The starting design was a 78-residue helical minibinder that rested its second and third helices against a bacterial target, the enamine deaminase RidA.

Target sequence: MTAPLFIADERHWDETKPMCHLVKAGDFVWLSGIVAYDEHGKVVGAGDIPAQARQIFTNMQRRLGLVGCDLKSVIRLTTYLTTPMTDMTFTRQYWEVRQEFFGNHRPASTGIQVAALMLPELLVEVDAVAYAPDAVAGPEARLLSGN

Starting binder: GLPEVERQVAAVMADKSLSDEQKLARLWDMLKKLRKRYAEVEAQGRSEGNLAELADLRAMEKAVRKNMNIVRQRIAAQ

The two are predicted to dock like this:
């Protein structure tokens, strides 16, 4: 059993934050929570669940791509919404985008309403677990030292 | 096939004009091409011929990944 690899995206790494973007441990890849930041760290789609979800899954594809994986490797999604769970309109909007990105792939899932995310304009956050025994850190993956 | 991929990997690893970071980038490009071909063949269905090609592609990927891990260890030791 090899030691876990703690991985940051070389293009977006901020050493002042006490987290990485993903961890490879054994056959699994564990992703930190993903929100709708664009490539410049700005929130996309304030107030717009479909726009935020699309940005989130695009960001997830990039993170998985650091280790040579794609969304087909994802076995678990946890979704945090700030919108009311009693109104299925928001949940259906999210599910439509999820269907767009995942197609017939159906990861194990939890969805929950939370009081707030890190910024008030954020409506959705998603974390994930992937089964990826063949994952390997590519050239844009920074291996964090001191672990 | 696998013998050809093994020769290409060996050439990258032996190339003294490439830094370890450059070797990693070359191996990564090879891996991406192999994985793309794998997905294309898999999408065509699981015939006897396709299963043989999928098995060959898995072996080629493994050879590339092995050498990527060697290069990553060299970089980490710097």
């Amino acid at each position: 059993m090899t030691a876990p690899l703690f991985i940051a995206d070389e293009r977006h790494w901020d050493e002042t934050k006490p987290m990485c973007h993903l961890v490879k441990a054994g056959d699994f890849v564990w992703l930190s929570g993903i929100v709708a930041y664009d490539e410049h760290g700005k929130v996309v789609g304030a107030g717009d669940i479909p726009a935020q979800a699309r940005q989130i899954f695009t960001n997830m594809q990039r993170r998985l791509g650091l280790v040579g994986c794609d969304l087909k490797s994802v076995i678990r999604l946890t979704t945090y919404l700030t919108t009311p769970m009693t109104d299925m309109t928001f949940t259906r909007q999210y599910w439509e985008v999820r269907q767009e990105f995942f197609g017939n792939h159906r990861p194990a899932s939890t969805g929950i309403q939370v009081a707030a995310l890190m910024l008030p304009e954020l409506l959705v956050e998603v974390d994930a677990v992937a089964y990826a025994p063949d994952a390997v850190a590519g050239p844009e993956a920074r291996l964090l030292s001191g672990n | 096939g696998l013998p050809e991929v093994e020769r290409q990997v060996a050439a990258v690893m032996a190339d003294k004009s490439l830094s370890d970071e450059q070797k990693l980038a070359r191996l990564w490009d090879m891996l991406k091409k192999l994985r793309k071909r794998y997905a294309e063949v898999e999408a065509q269905g699981r015939s006897e011929g396709n299963l043989a090609e999928l098995a060959d592609l898995r072996a080629m990927e493994k050879a590339v990944r092995k050498n990527m891990n060697i290069v990553r260890q060299r970089i980490a030791a710097q």

The site centred on the target loop from D134 to P139, flanked by V67 and G68 at the end of a helix and by A141 and L143 on a strand. Binder helix 2 met it with L24, W28 and R35, and helix 3 with E61, R65, M68 and R72.

All structures and binding effects described here were computed, not measured. Each round was compared with the reference, the best design up to that point.

## Round 1: R65I+M68V

Binder R65 lay against target D134 and V136, forming a salt bridge with the aspartate, and binder M68 also touched V136. Together, R65I+M68V was predicted to be neutral, and the starting design remained the reference. I65 still met D134, V68 still met V136, and binder W28 added contacts with target L66 and V136. The salt bridge seemed dispensable, although the extra packing may have offset its loss.

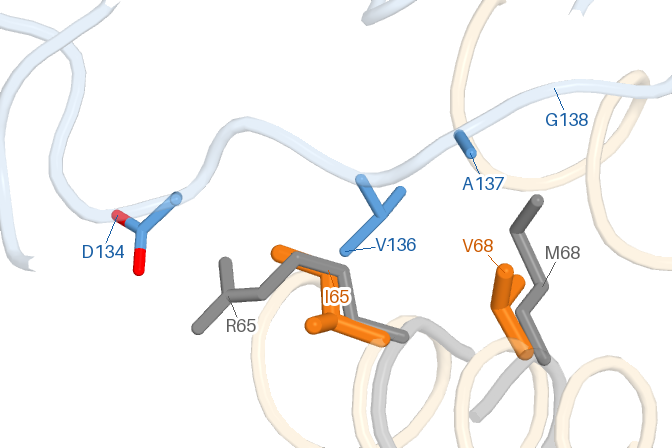
R65I+M68V beside target D134 and V136, with old side chains gray, new ones orange and target residues blue. These views use one predicted model apiece and draw its polar contacts as dashes; the text goes by what most predictions agree on, which may be fewer bonds.

## Round 2: E61I+R72W

Binder E61 sat near the like-charged target D134, while R72 hydrogen-bonded to the backbone of target A141 and leaned on L143. With E61I+R72W the modelled interaction got weaker, and the pair was dropped. The variant could not be placed reliably, so no contacts explained why removing an apparent repulsion and adding an aromatic ring fared poorly.

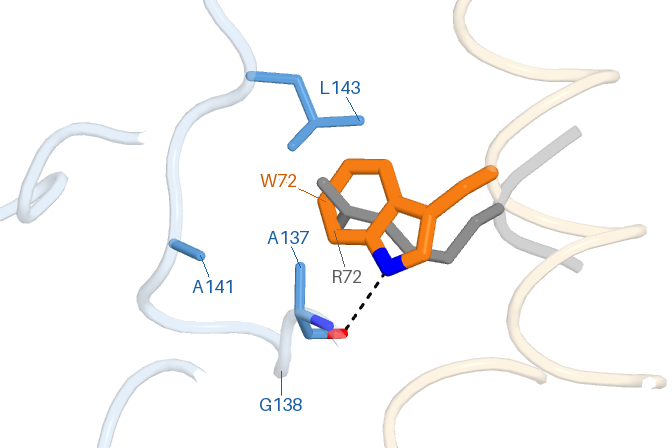
R72W near target A137, A141 and L143.

## Round 3: W28I+R72V

W28I replaced a ring that spanned target V67, G68, G138 and P139, and R72V removed the arginine reaching target A141 and L143. A large predicted loss followed, and no dependable binding mode emerged. Short, branched side chains probably could not cover the same distances, though the cost of each change was not separable.

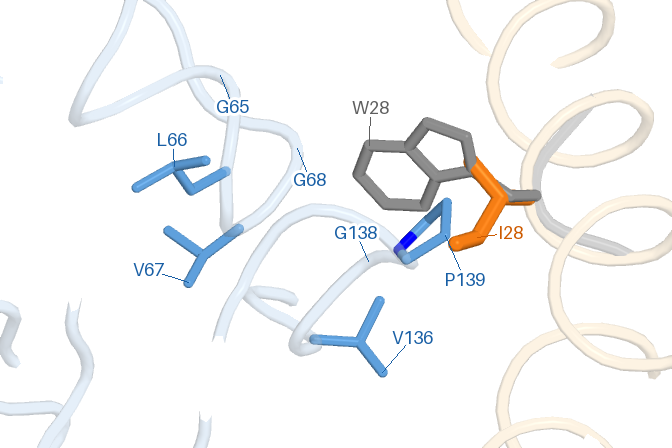
W28I, overlaid on the reference pose, among target V67, G68, G138 and P139.

## Round 4: W28Y+R35T+R65L+R72Q

These changes altered the bridging W28, the salt-bridged R65, the strand-facing R72, and R35, which hydrogen-bonded to the target backbone at G68 and D134. The combination was predicted to be neutral and was not kept.

The binder settled into a shifted position. Y28 retained only target G138 and P139, T35 had no lasting partner, and L65 lay on target D134 and V136. Q72 bonded to the backbone of target A137 and touched L5, V136 and L143. New contacts from binder Q73 to target T2 and A3, and from binder I75 to target L143, may have made up the difference.

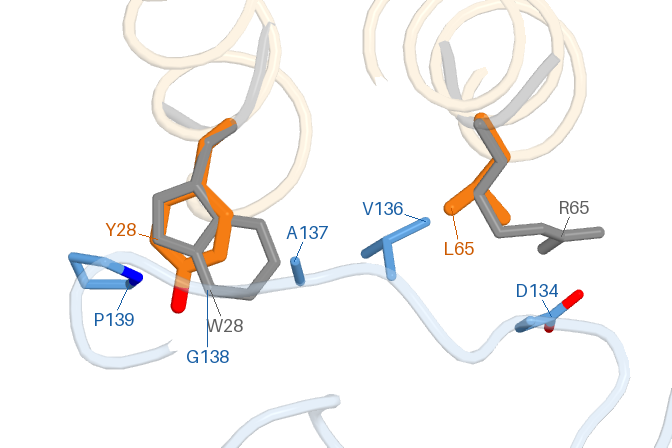
W28Y+R65L near target D134, V136, G138 and P139, with the old binder overlaid on the new pose.

## Round 5: L24H+R35N+E61F+R72K

Of the binder residues replaced, L24 rested on target P139, E61 lay near target D134, and R35 and R72 supplied hydrogen bonds to the target backbone. The set was predicted to be strongly deleterious. No trustworthy placement was found, perhaps because anchors on both binder helices had been disturbed at once.

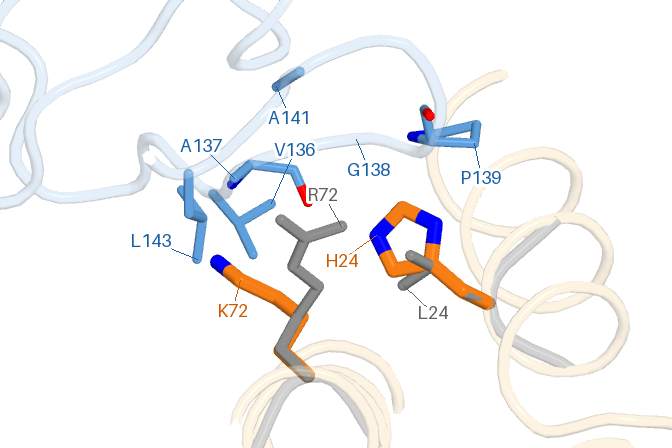
R72K+L24H, overlaid on the reference pose, near target P139, A141 and L143.

## Round 6: K32M+R72W

Binder K32 had no regular partner on the target, whereas R72 engaged target A141 and L143. K32M+R72W brought a predicted gain and became the reference.

W72 lay against target A137 and L143 and hydrogen-bonded to the A137 backbone, while M32 only grazed target G68. An indole offers a broad nonpolar face together with a hydrogen-bond donor, which plausibly suited this patch. Yet R72W had also been part of the predicted loss in round 2, so it could not take sole credit.

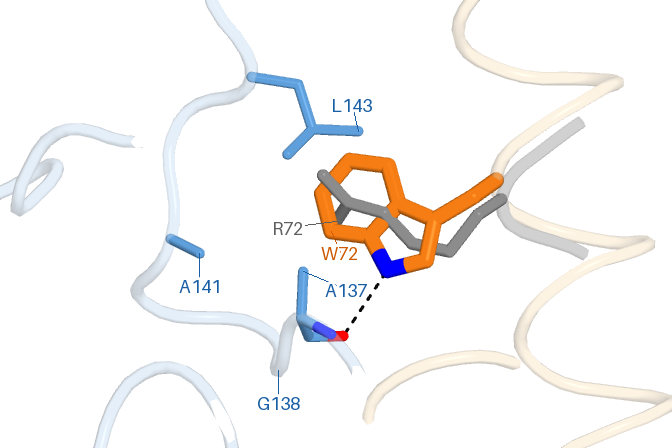
R72W with target A137, G138, A141 and L143.

## Round 7: L24G+L31I

L24G removed the side chain resting on target P139, and L31I reshaped one that just brushed target V136. The modelled interaction became much weaker. G24 lost touch with the target, although I31 now met V136 and binder W28 added target V136 and A137. Uncovering the proline ring was a likely cost. Glycine's poor helix propensity and the renewed approach of binder E61 to target D134 may have added to it.

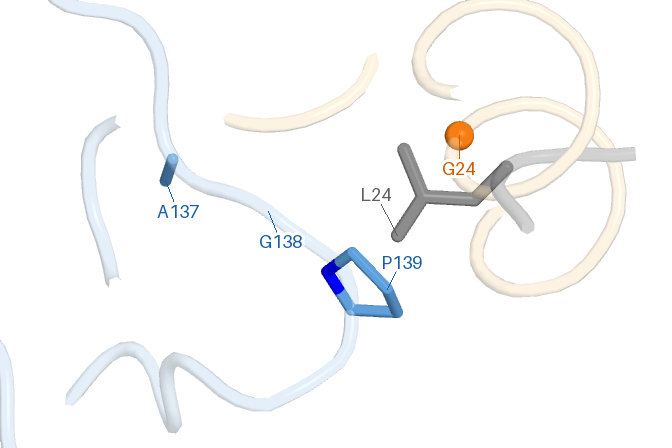
L24G beside target A137, G138 and P139.

## Round 8: D20Q+R35K+Y38R+R65I

Binder D20 and Y38 made no consistent contact. R35 by now bonded only to the backbone of target G68, and R65 still touched target V136 and paired with D134. The four changes were predicted to be beneficial and were carried forward into a new reference.

K35 rested against G68 and I65 covered D134 and V136, while Q20 and R38 remained unengaged. Nonpolar packing again appeared sufficient at position 65, but the contacts did not reveal the source of the improvement.

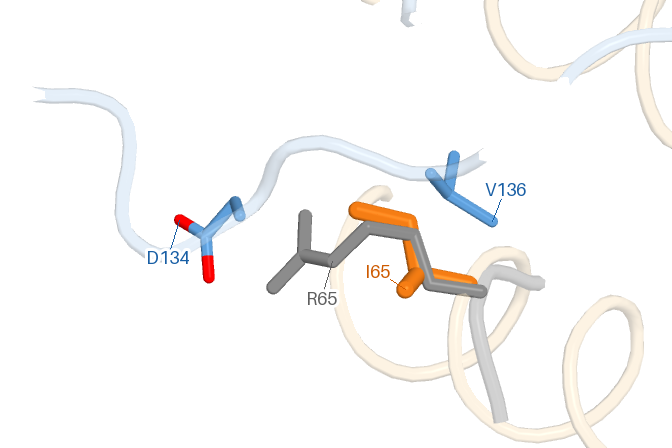
R65I beside target D134 and V136.

## Round 9: L31V+M32F+K62R+I65M

Binder L31, M32 and K62 made glancing contacts with target V136, G68 and D134, respectively, and I65 sat on D134 and V136. Replacing all four produced a large predicted loss and left the binding geometry unresolved. The new shapes may have disturbed packing at the interface or between the binder's own helices.

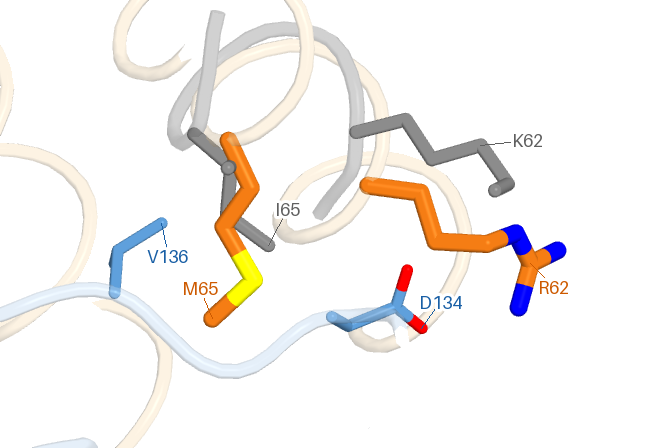
I65M+K62R near target D134 and V136.

## Round 10: L31S+N69H

Both L31 and N69 of the binder skimmed target V136. L31S+N69H was predicted to be deleterious. H69 made fuller contact with V136, but S31 no longer reached the target. The leucine may have helped support the binder's helices, since every variant that replaced it fared worse, though always in the company of other changes.

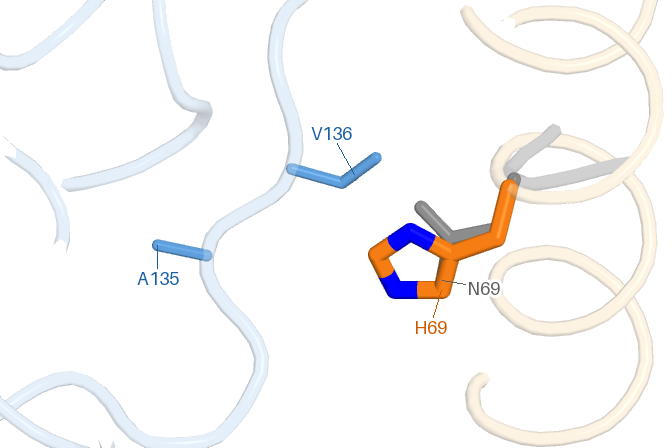
N69H beside target A135 and V136.

## Round 11: W28L+K62R+I65N+W72I

This round exchanged both interface tryptophans, W28 over target V67, G68, G138 and P139, and W72 over target A137 and L143. It also altered K62, at the fringe of target D134, and I65, on D134 and V136. The modelled interaction weakened sharply, with no credible arrangement of the complex. Losing both broad rings was a plausible cause, and the polar N65 may have contributed.

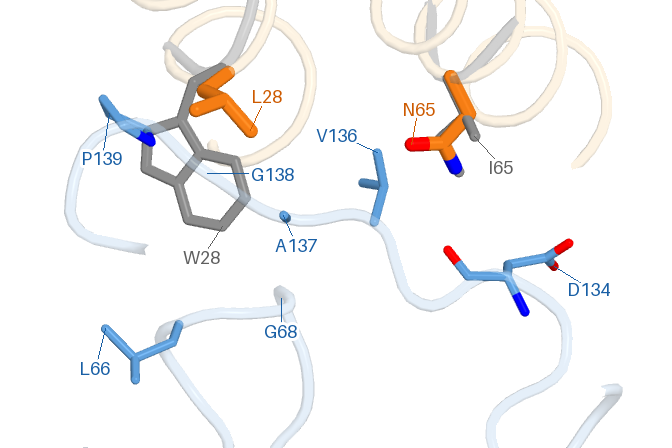
W28L+I65N, overlaid on the reference pose, near target G68, D134, V136 and P139.

## Round 12: D56E+W72K

D56E changed a binder residue with no stable target contact, while W72K replaced the indole lying on target A137 and L143. The predicted loss was large. E56 stayed unengaged, and K72 still touched A137 and L143, trading the A137 hydrogen bond for others to the backbone of target G138 and A141. A flexible, charged lysine is costly to immobilize and strip of water, which may have outweighed those bonds.

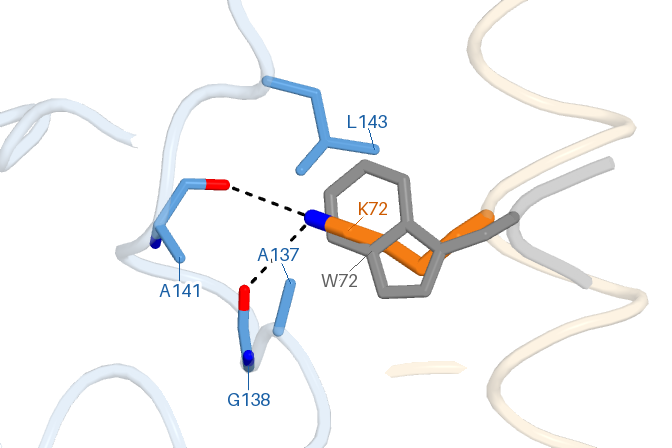
W72K among target A137, G138, A141 and L143.

## Round 13: M32R+K35M

Binder M32 lightly touched target G68, and K35 lay against it. M32R+K35M, which in effect moved a positive charge one helical turn, made the modelled interaction weaker. M35 kept the G68 contact, but R32 found no partner. Methionine cannot donate a side-chain hydrogen bond to nearby carbonyls, a possible drawback at position 35, though the small contact differences left the cause open.

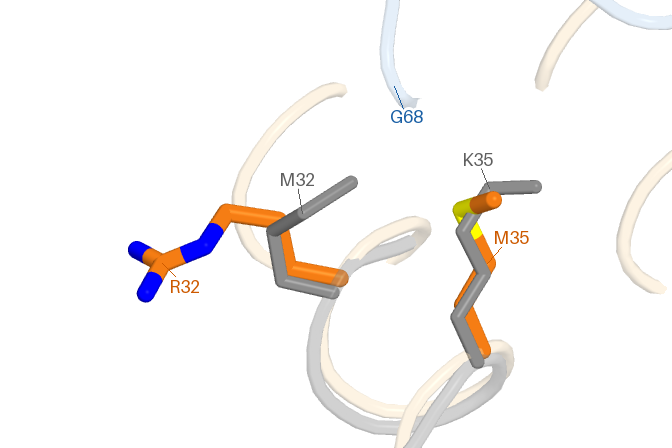
K35M+M32R beside target G68.

## Round 14: L24F+R58K

L24F enlarged the binder residue on target P139, and R58K was a conservative swap at a position without lasting target contact. The pair was predicted to be highly deleterious, and the binder's placement became uncertain. Phenylalanine was the likelier cause, as its rigid ring might not fit where leucine did.

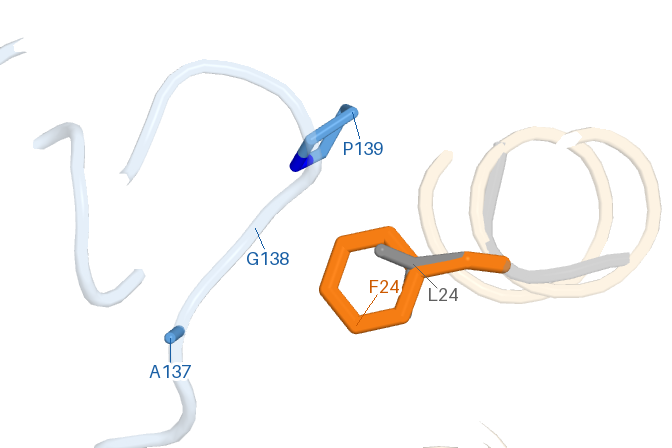
L24F, overlaid on the reference pose, beside target A137, G138 and P139.

## Round 15: E61I+A76E

Neither E61 nor A76 of the binder held a steady contact in the reference. With E61I+A76E the modelled interaction got stronger, and this variant became the reference.

I61 settled against target D134 and E76 against target L143. In addition, binder K35 gained a hydrogen bond to the D134 backbone, and binder R38 formed a salt bridge with its side chain. Removing a nearby negative charge may have let these residues close around the aspartate. E61I was not isolated, however, and round 2 suggested that its value depended on its surroundings.

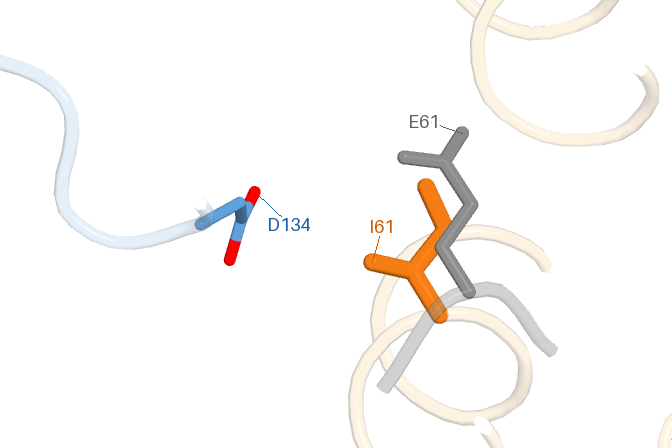
E61I beside target D134.

## Round 16: L24T+M32L+R38A+N69F

Binder L24 covered target P139 and R38 paired with target D134, while M32 and N69 made marginal contacts with target G68 and V136. Changing them together gave a large predicted loss.

T24 only grazed the target loop, L32 and A38 were disengaged, and F69 met target T2. Binder K35 and I61 lost their hold on D134, and W72 lost its hydrogen bond to target A137. New contacts of W28 with target V136 and W72 with target L5 apparently could not compensate for the loosening along the loop.

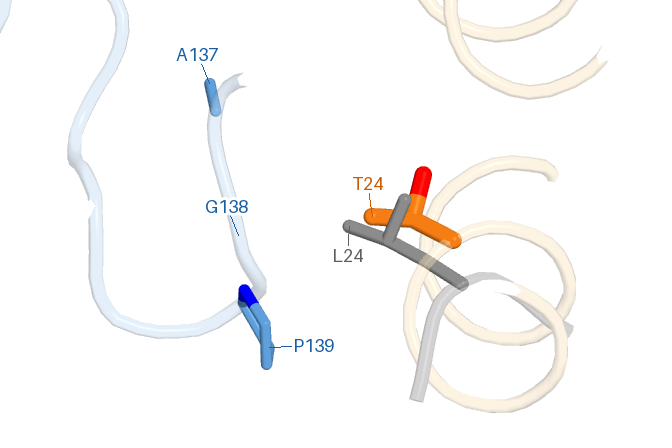
L24T beside target A137, G138 and P139.

## The resulting design and what the target favors

The best design was that of round 15, carrying D20Q+K32M+R35K+Y38R+E61I+R65I+R72W+A76E. It represented a large predicted gain over the start, and its interface was modelled with confidence.

Final binder: GLPEVERQVAAVMADKSLSQEQKLARLWDMLMKLKKRRAEVEAQGRSEGNLAELADLRAMIKAVIKNMNIVWQRIEAQ

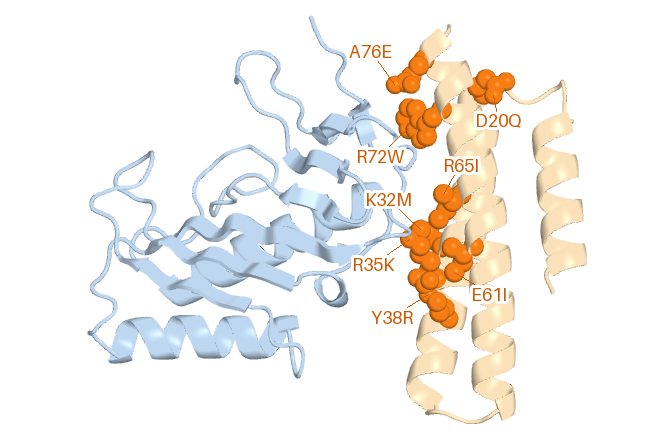
The whole final complex, with the target pale blue, the binder pale orange and side chains that differ from the start as orange spheres.

The predictions favored well-fitted nonpolar side chains along the target loop. These were leucine at binder position 24 on target P139, tryptophan at 28 spanning target V67, G68, G138 and P139, and tryptophan at 72 covering target A137 and L143 while bonding to the backbone. Binder I65 and M68 covered target V136, and binder E76 extended the contact with L143.

Around target D134, they favored isoleucine rather than an acid at binder position 61, lysine at 35 bonding to the G68 and D134 backbone, and arginine at 38 supplying the salt bridge.

They disfavored every variant that replaced L24 or L31, put a smaller aliphatic residue at 28 or 72, or placed lysine at 72. Because changes always came in groups, these preferences were best supported in combination, and added contacts alone did not assure a predicted gain.